Q: The target is L-rhamnose-binding lectin CSL2-like isoform X2, from Eupercaria.

Target sequence: MLHFRLITTLFLTATCSLMTAVVSTERVVTCDNRFNIHRLSCDIGVISVQAALYGRADNVTCSEGRPAEQLQNTQCSQDGTKDILKERCDGKKMCELNMQLVRTSEPCFHTYKYLETNYTCFPAS

Starting nanobody binder, numbered sequentially like the target: QVQLVESGGGLVQAGGSLRLSCAASGSTSRILISGWYRQAPGKQRELVAAISRDGEIEYADSVKGRFTLSRDNAKNTVYLQMNSLKPEDTAVYYCNVILDGLYWGQGTQVTVSS

The predicted pose of the binder on its target:
């Protein structure tokens, strides 16, 4: 009985320790203005970019004060945006990008765009 | 690579004026945007004023009509003239330039007393 309780306690402690190593997922959104800065940061660990969108995937993000015509195309995406974010930000503790550094093409005329990045902070080697 | 030298901060009474300067050196011909941001304790860093290479200027709403951004291209220097200062303008002011990435000055304290 005592050995069973010790084994159970040790197993639960080890399980909790492993669970505390689970990386967090972060999301940052920046509305398209040439002076806006897109900022990724990790308090613990380093940046690993998982997904990025320069365009529009819904009609509510960055919608304040915009005409409905600028919000209706929710199938707007620049090719290669994730690769740009990975090249500039992966492995860093903090990464700041201006919108002009991310734009490479015009994926959809007359659509008000935003930059959305999903990333994790995972332990540095 | 770009180096930034900030000057002009300090203590001033409300209603007073300060002029901040940021001189850039190094690879300055490729600068796309230059400007000023500020950060008060416990707040996020916010835009104050910025100018693009083509001369477009943006101001934060809270400073419009009181602050004036100007640029001297021969000296690679941007100036922030801050008039009618208020206690809520108290912050660390950071010079920023954007070229192949973002470059920041070390910051200069501006304190506006009542």
């Amino acid at each position: 009985m005592l050995h069973f309780r010790l084994i159970t306690t040790l197993f639960l402690t080890a399980t909790c320790s492993l669970m505390t190593a689970v990386v967090s997922t972060e999301r940052v959104v920046t509305c398209d203005n040439r002076f806006n800065i897109h900022r990724l940061s990790c308090d613990i660990g380093v940046i690993s970019v998982q997904a990025a969108l320069y365009g529009r995937a819904d009609n509510v993000t960055c919608s304040e004060g915009r005409p409905a015509e600028q919000l209706q195309n929710t199938q707007c995406s620049q090719d290669g945006t994730k690769d740009i974010l990975k090249e500039r930000c992966d492995g860093k503790k903090m990464c700041e990008l201006n919108m002009q550094l991310v734009r490479t093409s015009e994926p959809c005329f007359h659509t008000y765009k935003y930059l959305e990045t999903n990333y994790t902070c995972f332990p540095a080697s | 690579q770009v180096q930034l030298v900030e000057s002009g901060g300090g203590l001033v009474q409300a209603g007073g004026s300060l002029r901040l300067s940021c001189a850039a050196s190094g690879s300055t011909s490729r600068i796309l945007i230059s400007g000023w941001y500020r950060q008060a304790p416990g707040k996020q860093r916010e835009l104050v004023a910025a100018i693009s290479r083509d001369g477009e200027i943006e101001y934060a709403d809270s400073v419009k009509g009181r602050f004036t951004l100007s640029r001297d291209n021969a000296k690679n220097t941007v100036y922030l003239q801050m008039n009618s200062l208020k206690p809520e303008d108290t912050a660390v002011y950071y010079c920023n330039v954007i070229l192949d990435g973002l470059y920041w000055g070390q910051g200069t304290q501006v304190t506006v007393s009542s």

A: All structures and binding effects here are computed estimates, still to be confirmed by experiment.

Q: Compared with the starting design, is the binder's L99→F version predicted to bind better?

A: No, predicted binding is on a par. Leucine and phenylalanine at this CDR3 position both only graze target L101, so the ring adds no useful contact. Binder W104 also stops packing against target E96. The starting design remains the incumbent.

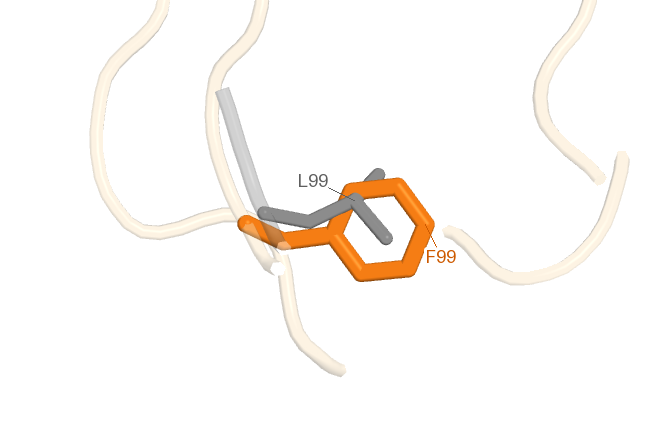
L99→F, with no target residue near enough to draw; close-ups show old side chains in gray, new ones in orange and target residues in blue. Each close-up shows one of several predicted models, with close polar atoms joined by dashes; some don't hold up in repeat predictions, and the text doesn't count them.

Q: Does predicted binding rise after E58→S in CDR2?

A: Yes, it rises. The glutamate hydrogen-bonds to target N33 and rests against target F35; serine keeps only the F35 contact, and binder W104 loses its packing with target E96. Those losses don't explain a gain, though a small, uncharged side chain may sit more easily beside the aromatic ring. This candidate becomes the incumbent.

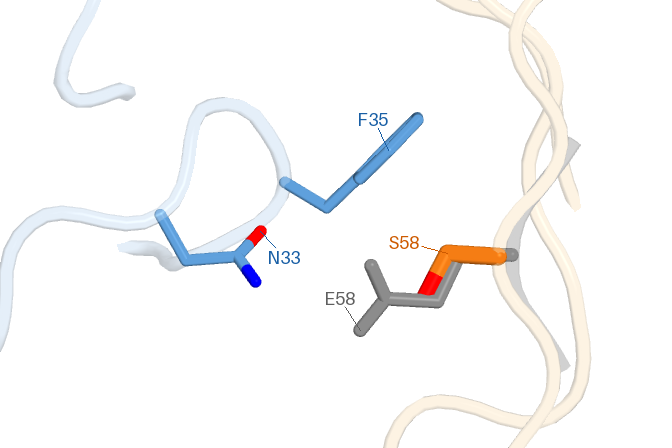
E58→S with target N33 and F35.

Q: If an A50→Y candidate were built, would it be expected to beat the incumbent?

A: Probably not; it would fall far short. This CDR2 alanine lies against target F35, and with tyrosine the binder has no reliably predicted placement. The likely reason is that the space beside F35 fits a methyl group but little more. A50 stays.

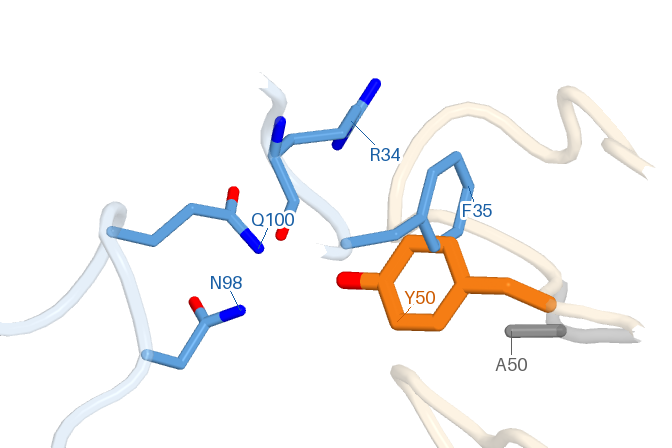
A50→Y laid onto the earlier design's pose, with target R34, F35, N98 and Q100.

Q: If S52→A and G101→E were the only differences from the incumbent, would predicted binding stay the same?

A: No, it would increase. In CDR2, alanine lies against target F35 as serine does, while in CDR3, glutamate and glycine alike just brush target L101. Shedding a hydroxyl beside a nonpolar ring could help, but neither replacement can be credited alone. Both are carried forward.

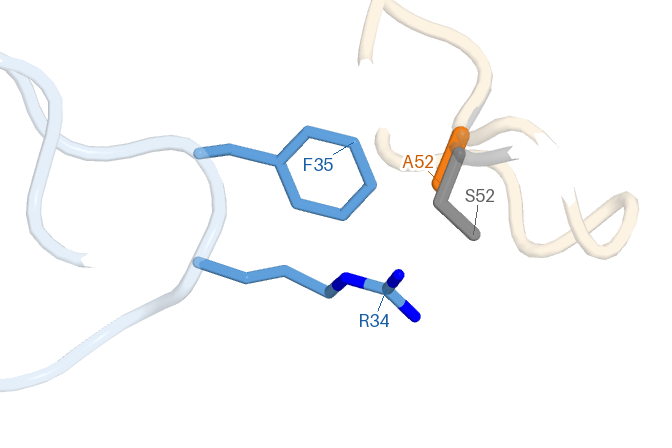
S52→A with target R34 and F35.

Q: Is binding predicted to improve with A52→G and D100→Y together?

A: No, predicted binding declines sharply. Lacking alanine's methyl group, glycine only skims target R34 and F35. In CDR3, tyrosine keeps the aspartate's backbone hydrogen bond to target R88 and adds packing there, but removes a negative charge near that arginine. Either replacement could be responsible, and both are dropped.

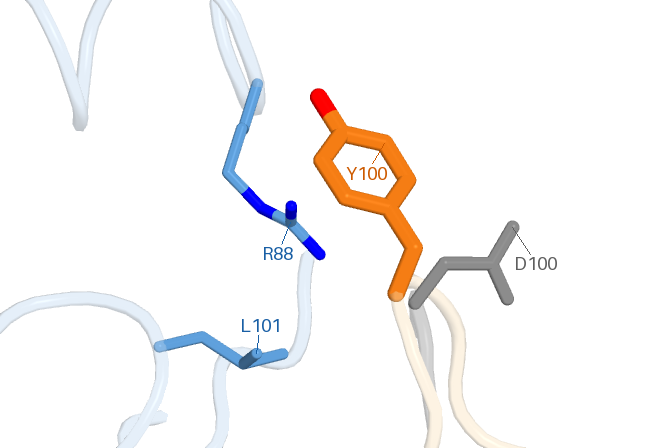
D100→Y with target R88 and L101.

Q: Does computed binding go up after T28→V?

A: Yes, it goes up. Neither threonine nor the similarly shaped, nonpolar valine makes lasting contact with the target from this CDR1 position. Elsewhere, binder L102 picks up packing against target N98, so the effect may be indirect. V28 joins the incumbent.

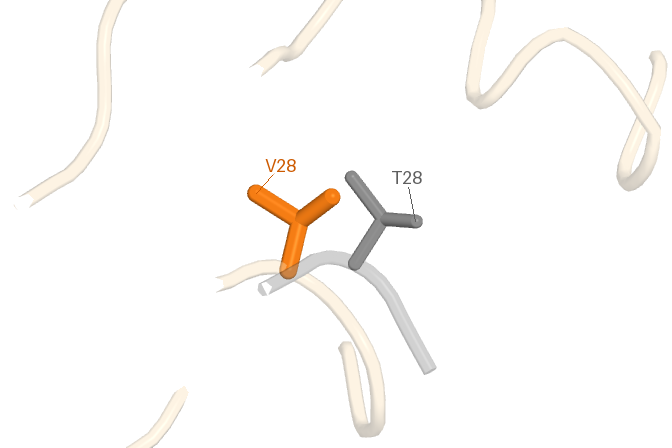
T28→V, with no target residue near enough to draw.

Q: Would an I51→Y candidate be expected to outdo the incumbent?

A: Probably not; it would fall short. Both side chains at this CDR2 position have only glancing contact with target F35, which leaves the decline unexplained. Tyrosine may disturb the support for its neighbors, binder A50 and A52. I51 stays.

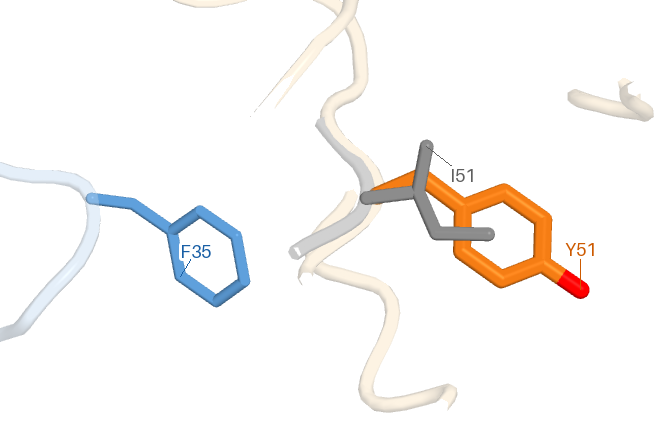
I51→Y with target F35.

Q: With L99→A as the only difference, would predicted binding remain the same?

A: Yes, about the same. Alanine, like leucine, scarcely reaches target L101. Binder Y37 loses its hydrogen bond to the backbone of target F35, and binder L102 its packing with target N98, at no evident cost. Together with the phenylalanine result, this suggests size matters little at 99. The incumbent is unchanged.

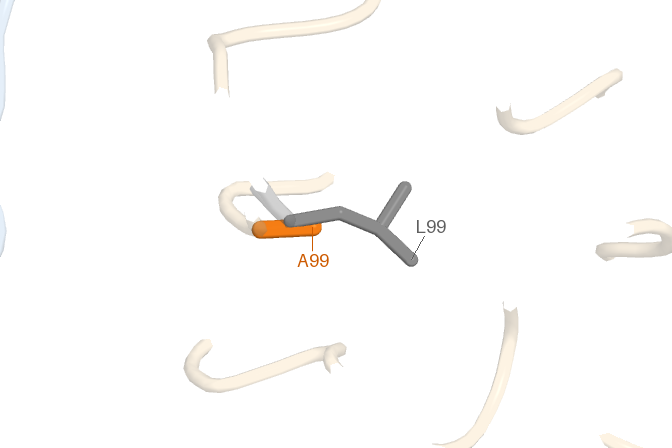
L99→A, with no target residue near enough to draw.

Q: Against the incumbent, does the binder's I98→T version have better predicted binding?

A: No, it is on a par. This CDR3 isoleucine nestles against target N98 and L101. Threonine keeps the L101 contact and hydrogen-bonds to N98 instead, while binder I33 gains packing with target Q100. A polar contact seems to be an even trade for a nonpolar one here. Isoleucine is retained.

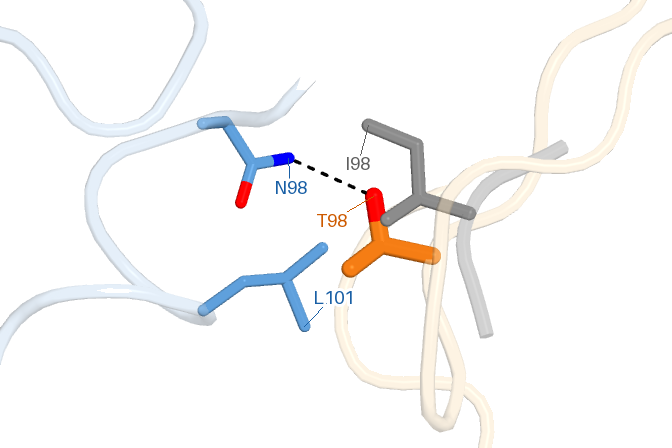
Binder I98→T with target N98 and L101.

Q: Does modelled binding rise after E56→W?

A: No, it stays flat. This CDR2 glutamate forms a salt bridge with target R34 and leans on target F35; tryptophan keeps only the F35 contact. Its broad ring may make up for the lost charge pair, or binder D54 may satisfy R34 well enough alone. E56 stays.

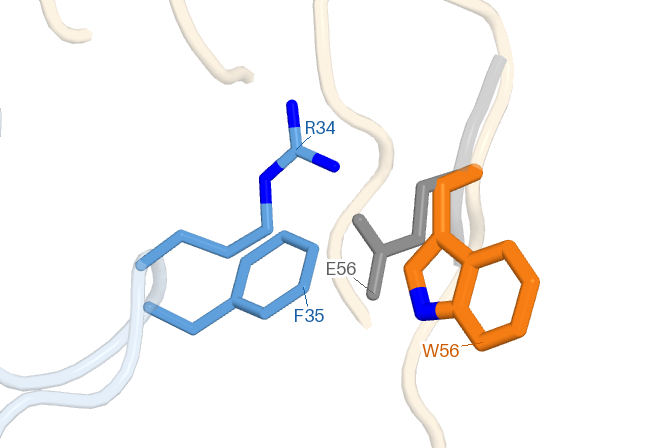
E56→W with target R34 and F35.

Q: If built, would a binder with I98→Y be expected to beat the incumbent?

A: Probably not; it would be weaker. Tyrosine keeps isoleucine's contact with target N98 but loses target L101, and binder L102 no longer rests against N98. Since threonine is tolerated, the site seems to prefer a compact, branched side chain to a large ring. The replacement is dropped.

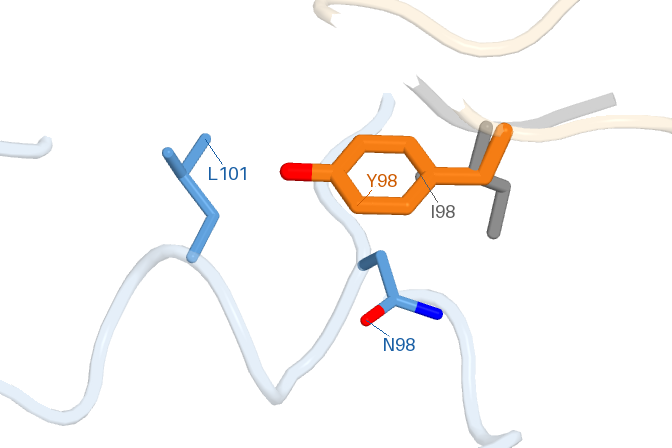
Binder I98→Y with target N98 and L101.

Q: If D100→W were the only difference, would predicted binding hold steady?

A: No, it would decrease. Like the earlier tyrosine, tryptophan preserves the backbone hydrogen bond to target R88 and lies against that residue. Binder L102 loses its packing with target N98. Aromatic bulk appears a poor substitute for a small acidic group near the arginine, so D100 stays.

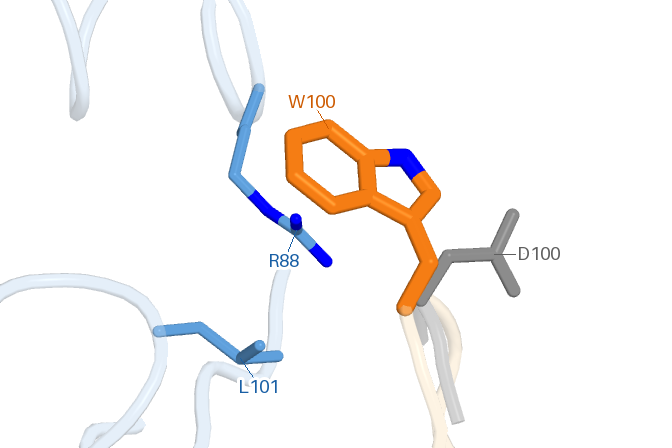
D100→W with target R88 and L101.

Q: Is the A50→M version predicted to improve on the incumbent?

A: No, predicted binding declines steeply. Methionine contacts target F35 just as alanine does, so the contacts alone give no reason. With tyrosine also faring badly, crowding is the likely cause, even for a flexible side chain. A50 is kept.

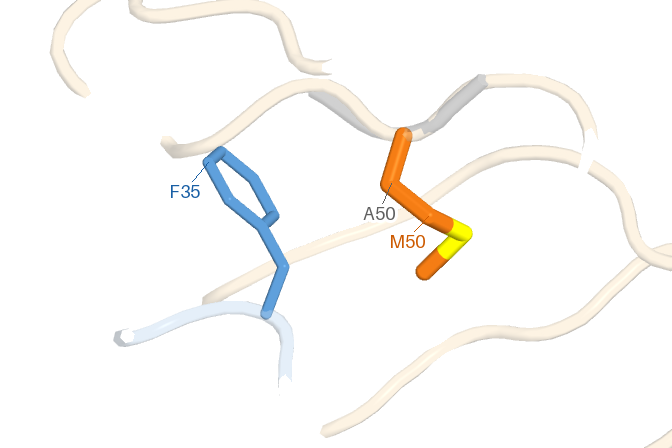
A50→M with target F35.

Q: Does predicted binding rise after D54→R and S58→D in CDR2, plus N96→D in the binder's CDR3?

A: No, it falls a long way, and no dependable binding arrangement emerges. In the incumbent, D54 forms a salt bridge with target R34, S58 touches target F35, and binder N96 has no consistent partner. Arginine at 54 could repel R34, and aspartate at 58 returns a charge to the vicinity of F35, but the effects can't be separated. None is kept.

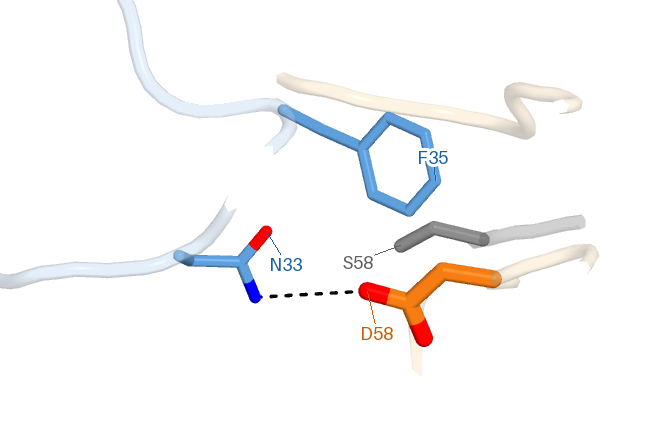
S58→D with target N33 and F35.

Q: Would a candidate combining R53→S, L99→A and L102→V be expected to beat the incumbent?

A: Most likely, yes. Position 53 in CDR2 stays clear of the target, and 99 still only grazes target L101. In CDR3, valine at 102 keeps leucine's contacts with target E96 and L97 but gives up I37 and N98. Binder I98 now reaches target I37 and binder L32 meets target Q100, while binder Y37 loses its hydrogen bond to the target F35 backbone.

The shorter valine may let the interface resettle. L99→A is neutral by itself, which points toward the other replacements or the combination. All three enter the incumbent.

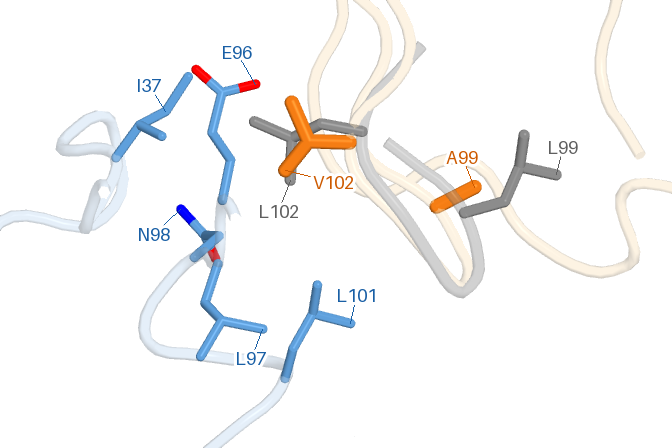
L102→V and L99→A with target I37, E96, L97, N98 and L101.

Q: With L32→N, A52→F and S58→L as the only differences, would predicted binding be unchanged?

A: No, it would decrease greatly. In CDR1, asparagine all but loses leucine's contact with target Q100. Phenylalanine at 52 keeps alanine's contacts with target R34 and F35 and extends to Q100, while leucine at 58 touches F35 as serine does. Crowding around F35 or the weakened contact at 32 could each contribute. The incumbent stands.

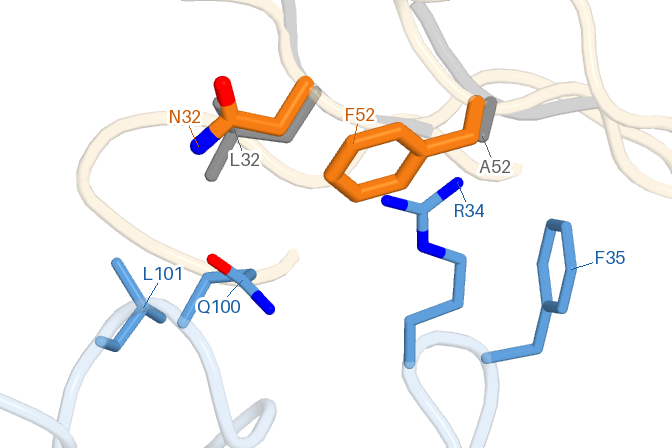
A52→F and L32→N with target R34, F35, Q100 and L101.

Q: Which design comes out best overall?

A: The one carrying T28→V, S52→A, R53→S, E58→S, L99→A, G101→E and L102→V. It is predicted to bind far better than the starting design, with a confidently modelled interface.

Its sequence is: QVQLVESGGGLVQAGGSLRLSCAASGSVSRILISGWYRQAPGKQRELVAAIASDGEISYADSVKGRFTLSRDNAKNTVYLQMNSLKPEDTAVYYCNVIADEVYWGQGTQVTVSS

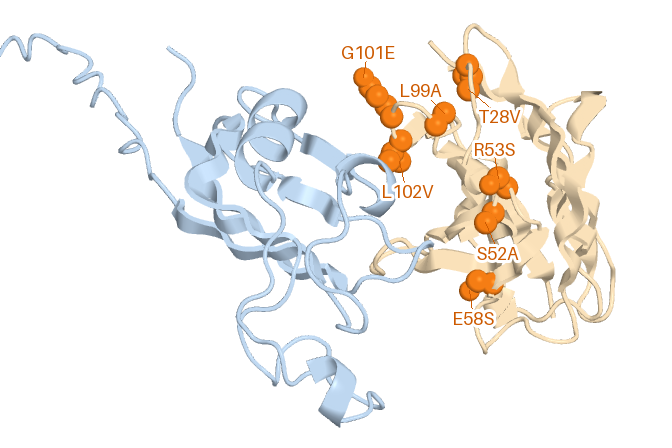
The final complex, with the target pale blue, the binder pale orange and side chains that differ from the start as orange spheres.

Q: What does this target want from a binder?

A: The predictions favor a close fit around target F35, a loop residue surrounded by binder I33, A50, A52, E56 and S58. Small side chains suit 50, 52 and 58, with the clearest evidence for alanine at 50. Beside F35, target R34 pairs with acidic D54 and E56, although 56 also accepts tryptophan.

A second patch favors mostly nonpolar side chains. Binder Y37, I98 and W104 meet target I37, and binder V102 covers the target's strand residues E96 and L97, with W104 also hydrogen-bonding to E96. Binder position 98 touches target N98 too, and does best with isoleucine or threonine. Against the target's helical residues, binder L32 rests on Q100, and binder D100 offers R88 a backbone hydrogen bond and a nearby negative charge. Binder position 99 tolerates small and large nonpolar residues.

The predictions argue against bulk at binder position 50 and large aromatics at 51, 98 and 100. Glycine or phenylalanine at 52, arginine at 54, aspartate or leucine at 58, asparagine at 32 and aspartate at 96 also deserve caution, though each fares badly only alongside other replacements, so its own effect is unknown.